Designing a minibinder against a tellurite resistance TerB family protein

The binder covers a mostly helical surface on a tellurite resistance TerB family protein from Alphaproteobacteria, where hydrophobic side chains lie among charged residues and beside a short loop.

Target sequence: MSRSFHEGRTRASYCPPSPQSIFSGRTSTGHKTMTQAPPSLTPQDCLVALMITVSVSDATIRTEELLAIEQVVNQLPVFAGYDPDRIKTVSQTVFDLMEEEDGLDALFGLVREALPERLNETAYALACDIAASDGSLRQAELRLLEEMRFELNIDRLHAAAIERGARARFAHP

The 70-residue starting minibinder, which meets this surface with helices 1 and 3: MSEKERYEALEKVIKEAEELIDKGELTEDIAKEIVKKYLPGEVYKGPSDALIEFLLDVFMYRARARRKSQ

This is the structural model for those sequences.
């Protein structure tokens, strides 16, 4: 079955829980067991989670993507005061989610609860930078960016401008 | 270590680890040894080197994904 997240255009978050209640185990009897503690995400954690998700969206990580994540976390003002050791915690959360059938939907649920709307375009811009960091965008990355645009309600013209800017910054001579 | 030298070392770590992932032979201990081989200064900074810890987590995630795809 295709797991197209656009196919789930239903109001899939009918239970609008806070981020700490998404996996609280308050499911009714007989549902899939969510025994993990709820992730506790800050807005910065959400940005890191989305960058990590881009970097693992296909079979290999590129050195450029790894270094781009490092540079972003160490240099951009949005990450002022961020504890770099949080990257390990966030990556483990992302990887645990991605091992589940609807893990990407669950990740976007956490992001919507924790990321302020004013940072949605920042999240998209960082994801585009990671995806473009080796000079090109692969098909898996393009599909993920399209899903992010939809899930974060990013204006299509703004998304196109953001993506174009990323391609321009990482162009090869 | 210059930026170029660090880039090249990371390339070697990734290539070697991915070859072992493809063979189903990568363990966390082996991945740490590969990092020590090419990036000894990074390991000596201890476990607080967030980039190296992230890279190790990526390798372990991909090793698990490889096993599930069998």
């Amino acid at each position: 079955m295709s797991r197209s997240f656009h196919e789930g255009r239903t109001r899939a978050s009918y239970c609008p829980p806070s981020p700490q209640s998404i996996f609280s185990g308050r499911t009714s009897t007989g549902h899939k067991t969510m025994t993990q503690a709820p992730p506790s995400l800050t807005p910065q954690d959400c940005l890191v989670a989305l960058m990590i998700t881009v970097s693992v969206s296909d079979a290999t990580i590129r050195t450029e993507e790894l270094l781009a994540i490092e540079q972003v976390v160490n240099q951009l003002p949005v990450f002022a005061g961020y504890d770099p050791d949080r990257i390990k915690t966030v990556s483990q959360t992302v990887f645990d989610l991605m091992e589940e059938e609807d893990g990407l939907d669950a990740l976007f649920g956490l992001v919507r609860e924790a990321l302020p709307e004013r940072l949605n375009e920042t999240a998209y811009a960082l994801a585009c930078d990671i995806a473009a960091s080796d000079g090109s965008l692969r098909q898996a990355e393009l599909r993920l960016l399209e899903e992010m645009r939809f899930e974060l309600n990013i204006d299509r013209l703004h998304a196109a401008a953001i993506e174009r800017g990323a391609r321009a910054r990482f162009a090869h001579p | 270590m210059s930026e170029k030298e660090r880039y090249e070392a990371l390339e070697k770590v990734i290539k070697e680890a991915e070859e072992l992932i493809d063979k189903g032979e990568l363990t966390e201990d082996i991945a740490k040894e590969i990092v020590k081989k090419y990036l000894p200064g990074e390991v000596y900074k201890g476990p607080s080197d967030a980039l190296i810890e992230f890279l190790l987590d990526v390798f372990m995630y991909r090793a698990r994904a490889r096993r599930k795809s069998q």

All structures and effects on binding here come from computation, not experiment. Each variant is compared with the parent sequence, the best design so far. Substitutions are always in the binder, and target residues are marked as such.

What happens with glutamate in place of Leu10, which rests on target Thr63, Leu66 and Leu67 from helix 1, and glutamine in place of Lys68, which grazes target Glu99 from helix 3?

Result: The modelled interaction gets much weaker, and the binder cannot be placed reliably. A charge among leucines is the likely cause, though neither substitution is tested alone.

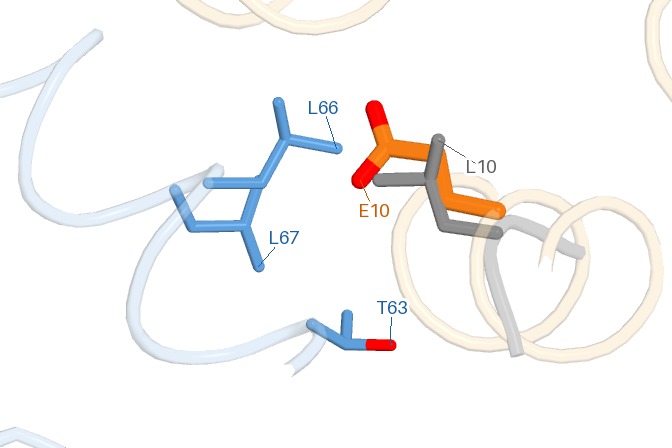
Glutamate (orange) in place of Leu10 (gray), overlaid on the parent's pose, with target Thr63, Leu66 and Leu67 (blue). Throughout, dashed lines are the polar contacts of just the one model drawn; a bond that most other predictions lack is treated as absent in the text.

What about proline in place of Val43, a loop residue without steady target contact, and leucine in place of Tyr61, which reaches target Val56, Phe95, Met98 and Glu99 from helix 3?

Result: A much weaker modelled interaction follows. Leucine touches only target Phe95, suggesting that this patch needs the ring's reach.

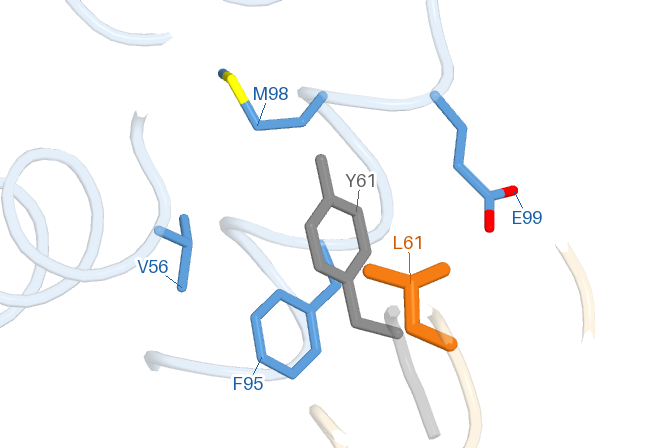
Leucine in place of Tyr61, with target Val56, Phe95, Met98 and Glu99.

On helix 3, Asp57 forms a salt bridge with target Lys88, hydrogen-bonds to target Ser91 and touches target Phe95. How does isoleucine fare there, with glutamate in place of Ser48, a loop residue lacking steady contact?

Result: The modelled interaction weakens. Isoleucine meets those neighbors and target Gln92 without polar bonds, while Glu48 approaches the like-charged target Glu70. Either could cost.

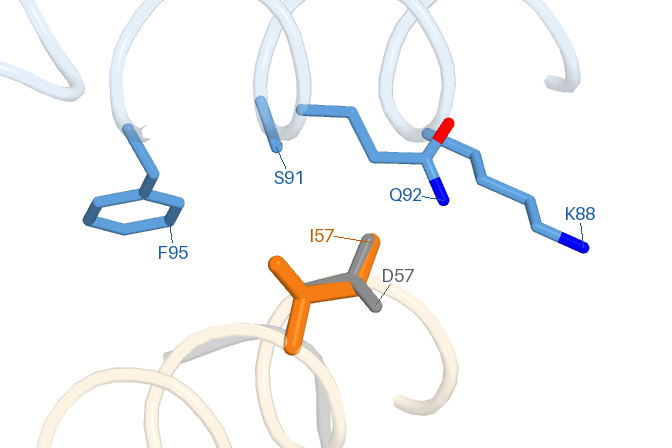
Isoleucine in place of Asp57, with target Lys88, Ser91, Gln92 and Phe95.

Also on helix 3, Phe54 nestles among target Ile52, Leu66, Ile69, Ile87 and Ser91, and Leu55 touches target Leu66. What comes of isoleucine in place of Phe54 and valine in place of Leu55?

Result: The pair weakens the modelled interaction. Ile54 keeps only target Ile52 and Ile87, and Val55 scarcely reaches target Leu66. These shorter, beta-branched residues probably fill the space poorly.

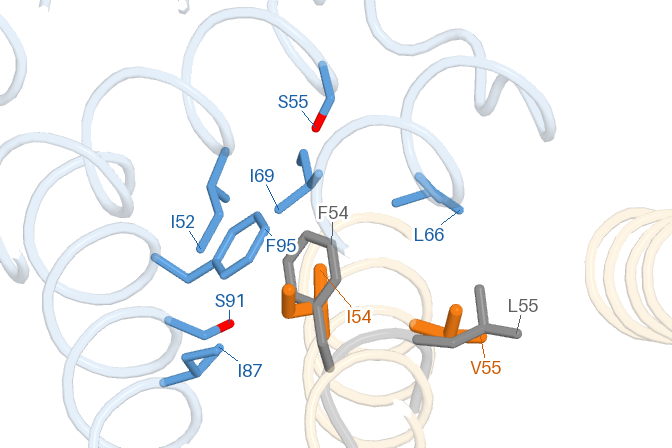
Isoleucine and valine in place of Phe54 and Leu55, with target Ile52, Leu66, Ile69 and Ile87.

What if isoleucine in place of Asp57, the partner of target Lys88 and Ser91, comes with alanine in place of Ser48?

Result: Again the modelled interaction gets weaker. Ala48 makes no steady contact and adds no charge, so suspicion falls on the polar bonds that isoleucine cannot make.

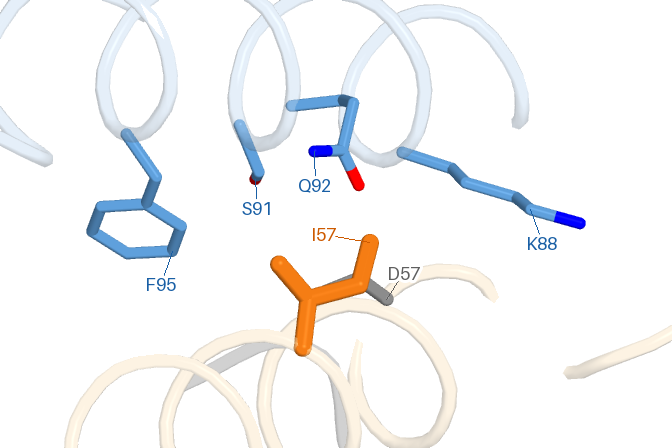
Isoleucine in place of Asp57, with target Lys88, Ser91, Gln92 and Phe95.

How about isoleucine in place of both Asp57 and Tyr61, which share target Phe95 as a neighbor?

Result: The modelled interaction becomes much weaker. Ile57 lies against target Lys88 and Ser91, and Ile61 keeps only target Phe95. Losing the ring probably compounds the loss of polar bonds.

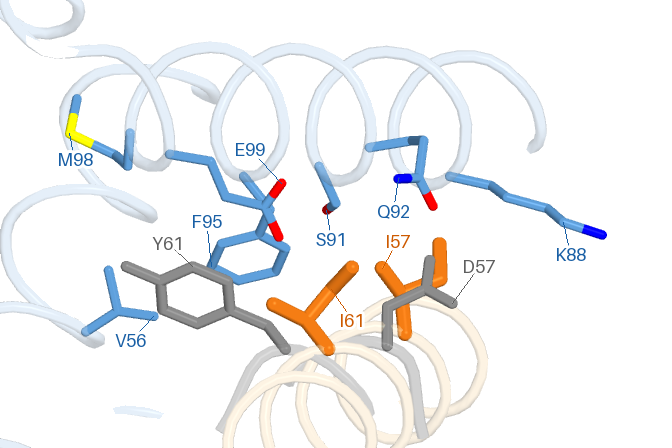
Isoleucines in place of Asp57 and Tyr61, with target Lys88, Ser91, Phe95 and Met98.

What follows from lysine in place of Pro47, a loop residue with no steady contact, and proline in place of Ala50, which touches target Pro84 from helix 3?

Result: The modelled interaction gets stronger, and both substitutions enter the parent sequence. Pro50 still touches target Pro84, Lys47 finds no partner, and binder Asp49 nears the like-charged target Glu70, so contacts do not explain the gain. Proline may steady the start of the helix.

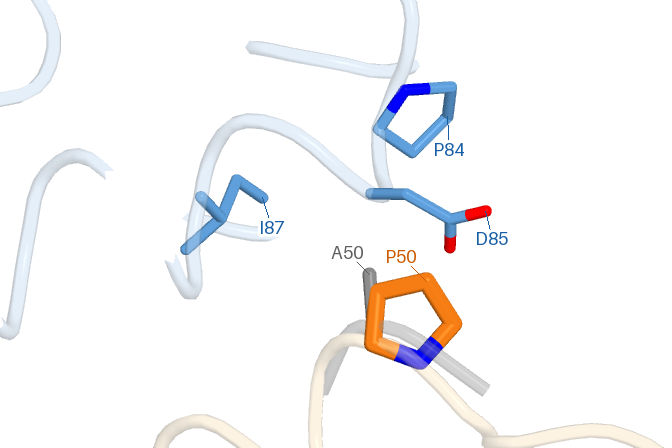
Proline in place of Ala50, with target Pro84, Asp85 and Ile87.

On helix 1, what about lysine in place of Arg6, which pairs with target Glu70, and valine in place of Ile14, which touches target Ile61 and Thr63?

Result: This variant has a weaker modelled interaction. Lysine preserves the salt bridge, but valine loses target Thr63, and binder Glu11 loses its hydrogen bond to that threonine. Looser packing may be responsible.

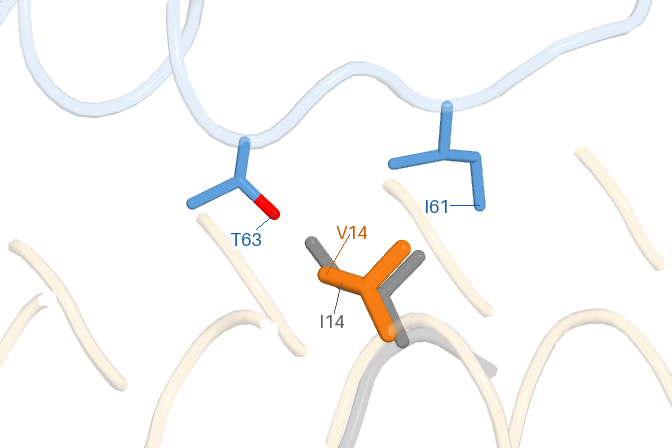
Valine in place of Ile14, with target Ile61 and Thr63.

Glu11 on helix 1 hydrogen-bonds to target Thr63 near the like-charged target Glu64, while Asp57 now contacts only target Ser91 and Phe95. What do aspartate in place of Glu11 and asparagine in place of Asp57 do?

Result: They strengthen the modelled interaction and are both carried forward. Asp11 keeps the hydrogen bond without crowding target Glu64. Asn57 keeps both contacts, and its amide bonds to the backbone of target Lys88. Reduced repulsion, the added bond or both could account for the gain.

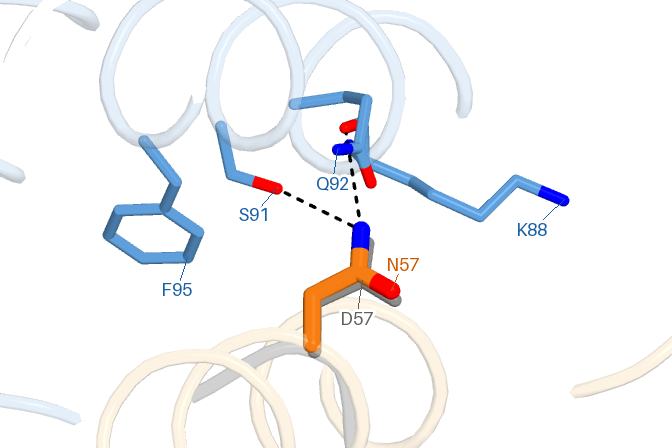
Asparagine in place of Asp57, with target Lys88, Ser91, Gln92 and Phe95.

How does helix 3 take aspartate in place of Glu53, which leans on target Lys88, and leucine in place of Phe54, in the pocket around target Ile52?

Result: The modelled interaction is about unchanged, so the parent sequence stays. Asp53 retains its contact, and leucine reaches target Ile52, Leu66, Ile69 and Ile87, apparently enough of the pocket.

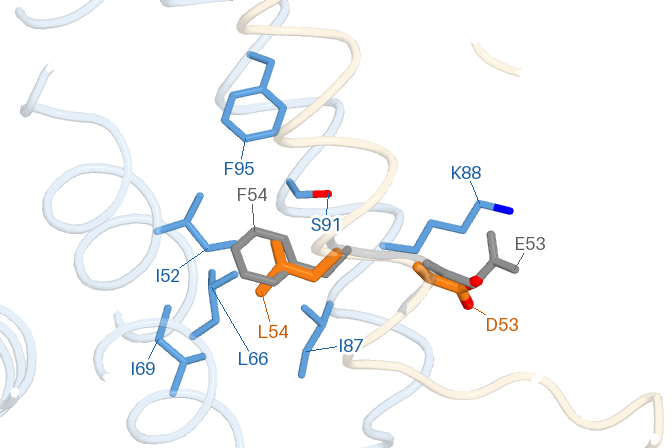
Leucine and aspartate in place of Phe54 and Glu53, with target Ile52, Leu66, Ile87 and Lys88.

Tyr7 on helix 1 covers target Thr63 and Leu67 and hydrogen-bonds to target Glu64. What happens with proline there, plus valine in place of Tyr61, over the patch around target Met98?

Result: The modelled interaction weakens sharply. Pro7 keeps only target Leu67, and Val61 only target Phe95. Proline may distort the helix, but the missing Tyr61 ring could itself explain much of the drop.

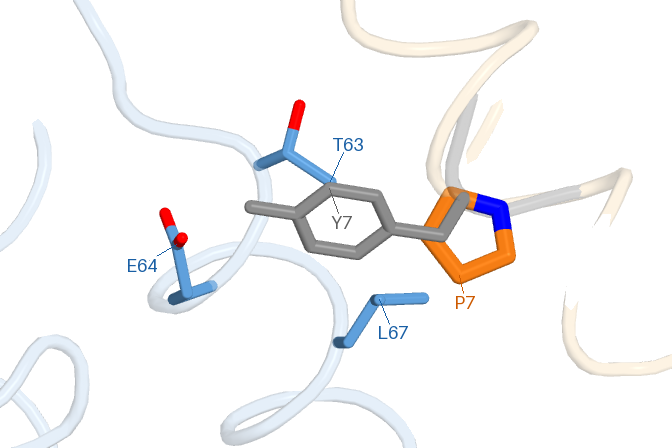
Proline in place of Tyr7, with target Thr63, Glu64 and Leu67.

On helix 3, what about methionine in place of both Val58, which touches target Val56, Ile61 and Phe95, and Ala65, which has no steady partner?

Result: Little changes in the modelled interaction, and neither is kept. Met58 adds target Leu66 and Met65 reaches target Glu99, but contacts lost by binder Leu10 and Phe54 may offset these additions.

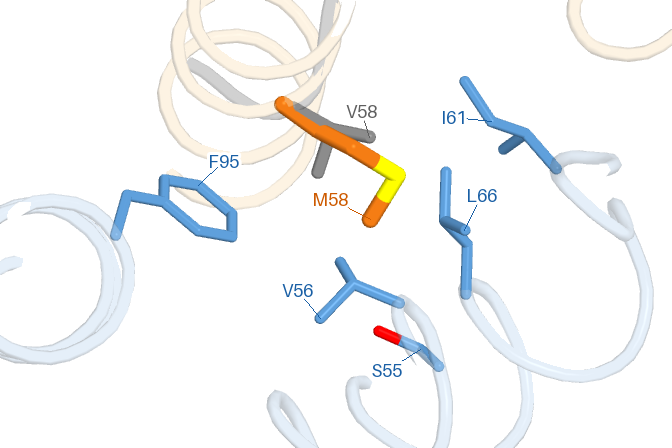
Methionine in place of Val58, with target Val56, Ile61, Leu66 and Phe95.

What if phenylalanine in place of Glu18, which hydrogen-bonds to target Thr60 from helix 1, accompanies leucine in place of the pocket residue Phe54?

Result: The modelled interaction holds about level, and the parent sequence stands. Phe18 touches target Thr60 without the bond, which seems dispensable, and Leu54 retains target Ile52, Leu66 and Ile87.

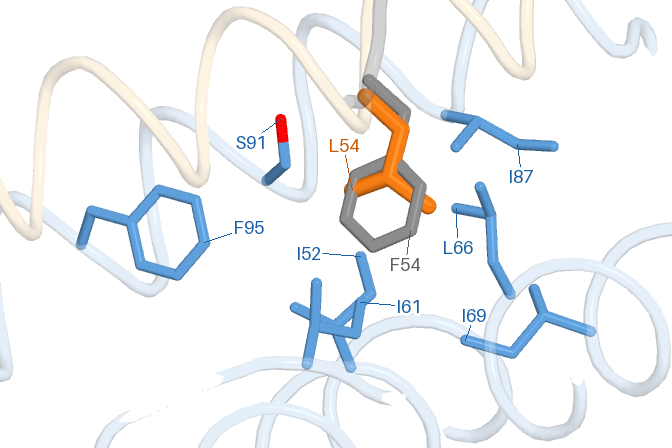
Leucine in place of Phe54, with target Ile52, Leu66, Ile69 and Ile87.

What comes of leucine in place of Tyr61, which spans target Val56, Phe95, Met98 and Glu99, with lysine in place of the adjacent Arg62, which touches target Ala59?

Result: The modelled interaction is much weaker. Lys62 bonds to the backbone of target Ala59, but Leu61 again reaches only target Phe95, the likelier source of the loss.

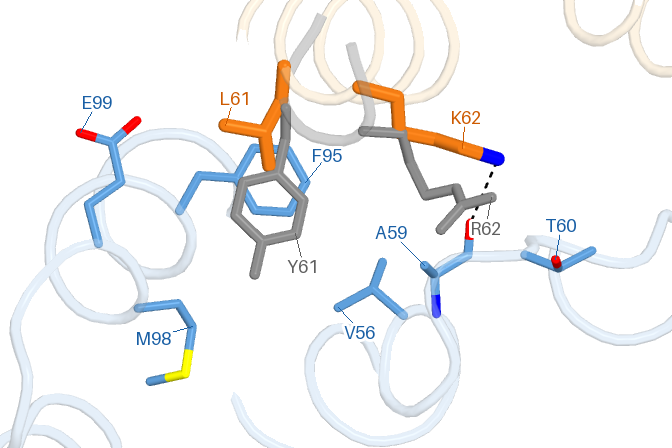
Leucine and lysine in place of Tyr61 and Arg62, with target Ala59, Phe95, Met98 and Glu99.

And leucine in place of Phe54 in the pocket, with lysine in place of Arg66, a helix 3 residue without steady contact?

Result: No clear shift appears in the modelled interaction, and the variant is set aside. Lys66 stays unpartnered while leucine keeps most of the hydrophobic contacts, suggesting that the pocket does not require a ring.

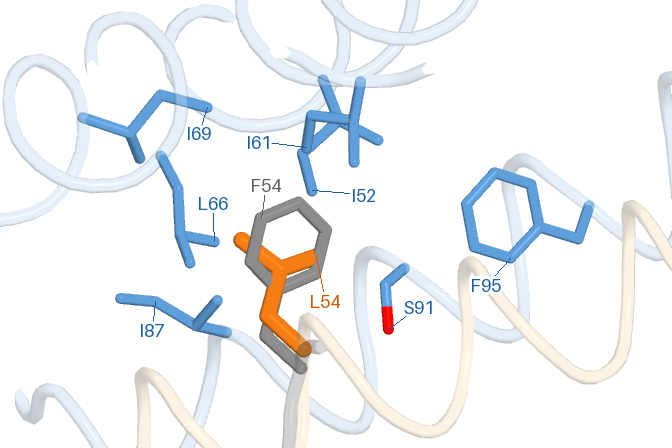
Leucine in place of Phe54, with target Ile52, Leu66, Ile69 and Ile87.

How about histidine in place of Tyr7, beside target Thr63, Glu64 and Leu67, and isoleucine in place of Arg62, beside target Ala59?

Result: The modelled interaction stays similar, and neither is adopted. Histidine touches target Thr63 and Leu67 and bonds to target Glu64, apparently doing tyrosine's job. Ile62 lies along target Ala59, Thr60 and Ile61.

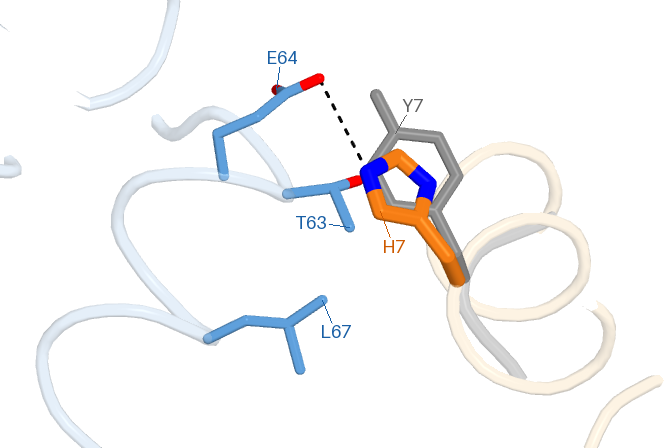
Histidine in place of Tyr7, with target Thr63, Glu64 and Leu67.

What happens with tyrosine in place of Phe54 in the pocket, and leucine in place of Arg64, which forms a salt bridge from helix 3 to target Glu99?

Result: The modelled interaction is essentially the same, leaving the parent sequence in place. Tyrosine keeps every pocket contact except target Ile61. Leu64 only brushes target Glu99, so that salt bridge appears expendable here.

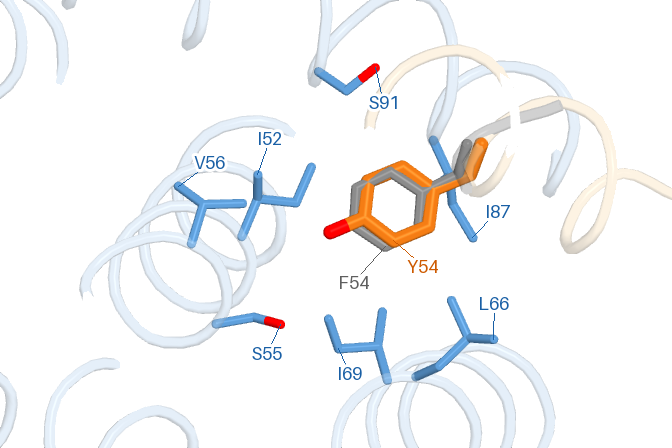
Tyrosine in place of Phe54, with target Ile52, Leu66, Ile87 and Ser91.

The best design overall carries Asp11, Lys47, Pro50 and Asn57, and its modelled interaction is much stronger than the starting design's.

Final sequence: MSEKERYEALDKVIKEAEELIDKGELTEDIAKEIVKKYLPGEVYKGKSDPLIEFLLNVFMYRARARRKSQ

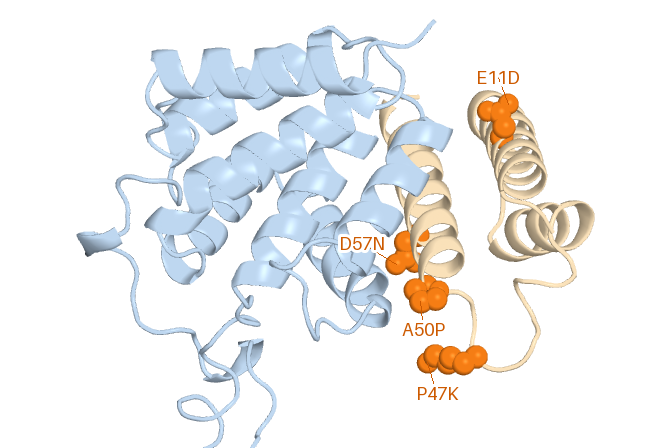
The final complex, with the target pale blue, the binder pale orange and the changed side chains as orange spheres.

The predictions favor a hydrophobic center with polar residues around it. Binder Tyr61 appears central, spanning target Val56, Phe95, Met98 and Glu99; every variant with a smaller aliphatic residue there fares much worse, though each also carries another substitution. Position 54 accepts phenylalanine, leucine or tyrosine, while Leu10, Ile14 and Leu55 supply nearby packing. Position 7 suits a ring that can hydrogen-bond to target Glu64.

The favored substitutions come as pairs: Lys47 with Pro50 near the start of helix 3, and Asp11 with Asn57 for hydrogen bonds to target Thr63, Lys88 and Ser91. The predictions argue against a charge at binder position 10, isoleucine at 57, shorter beta-branched residues at 14, 54 and 55, and above all giving up the ring at 61.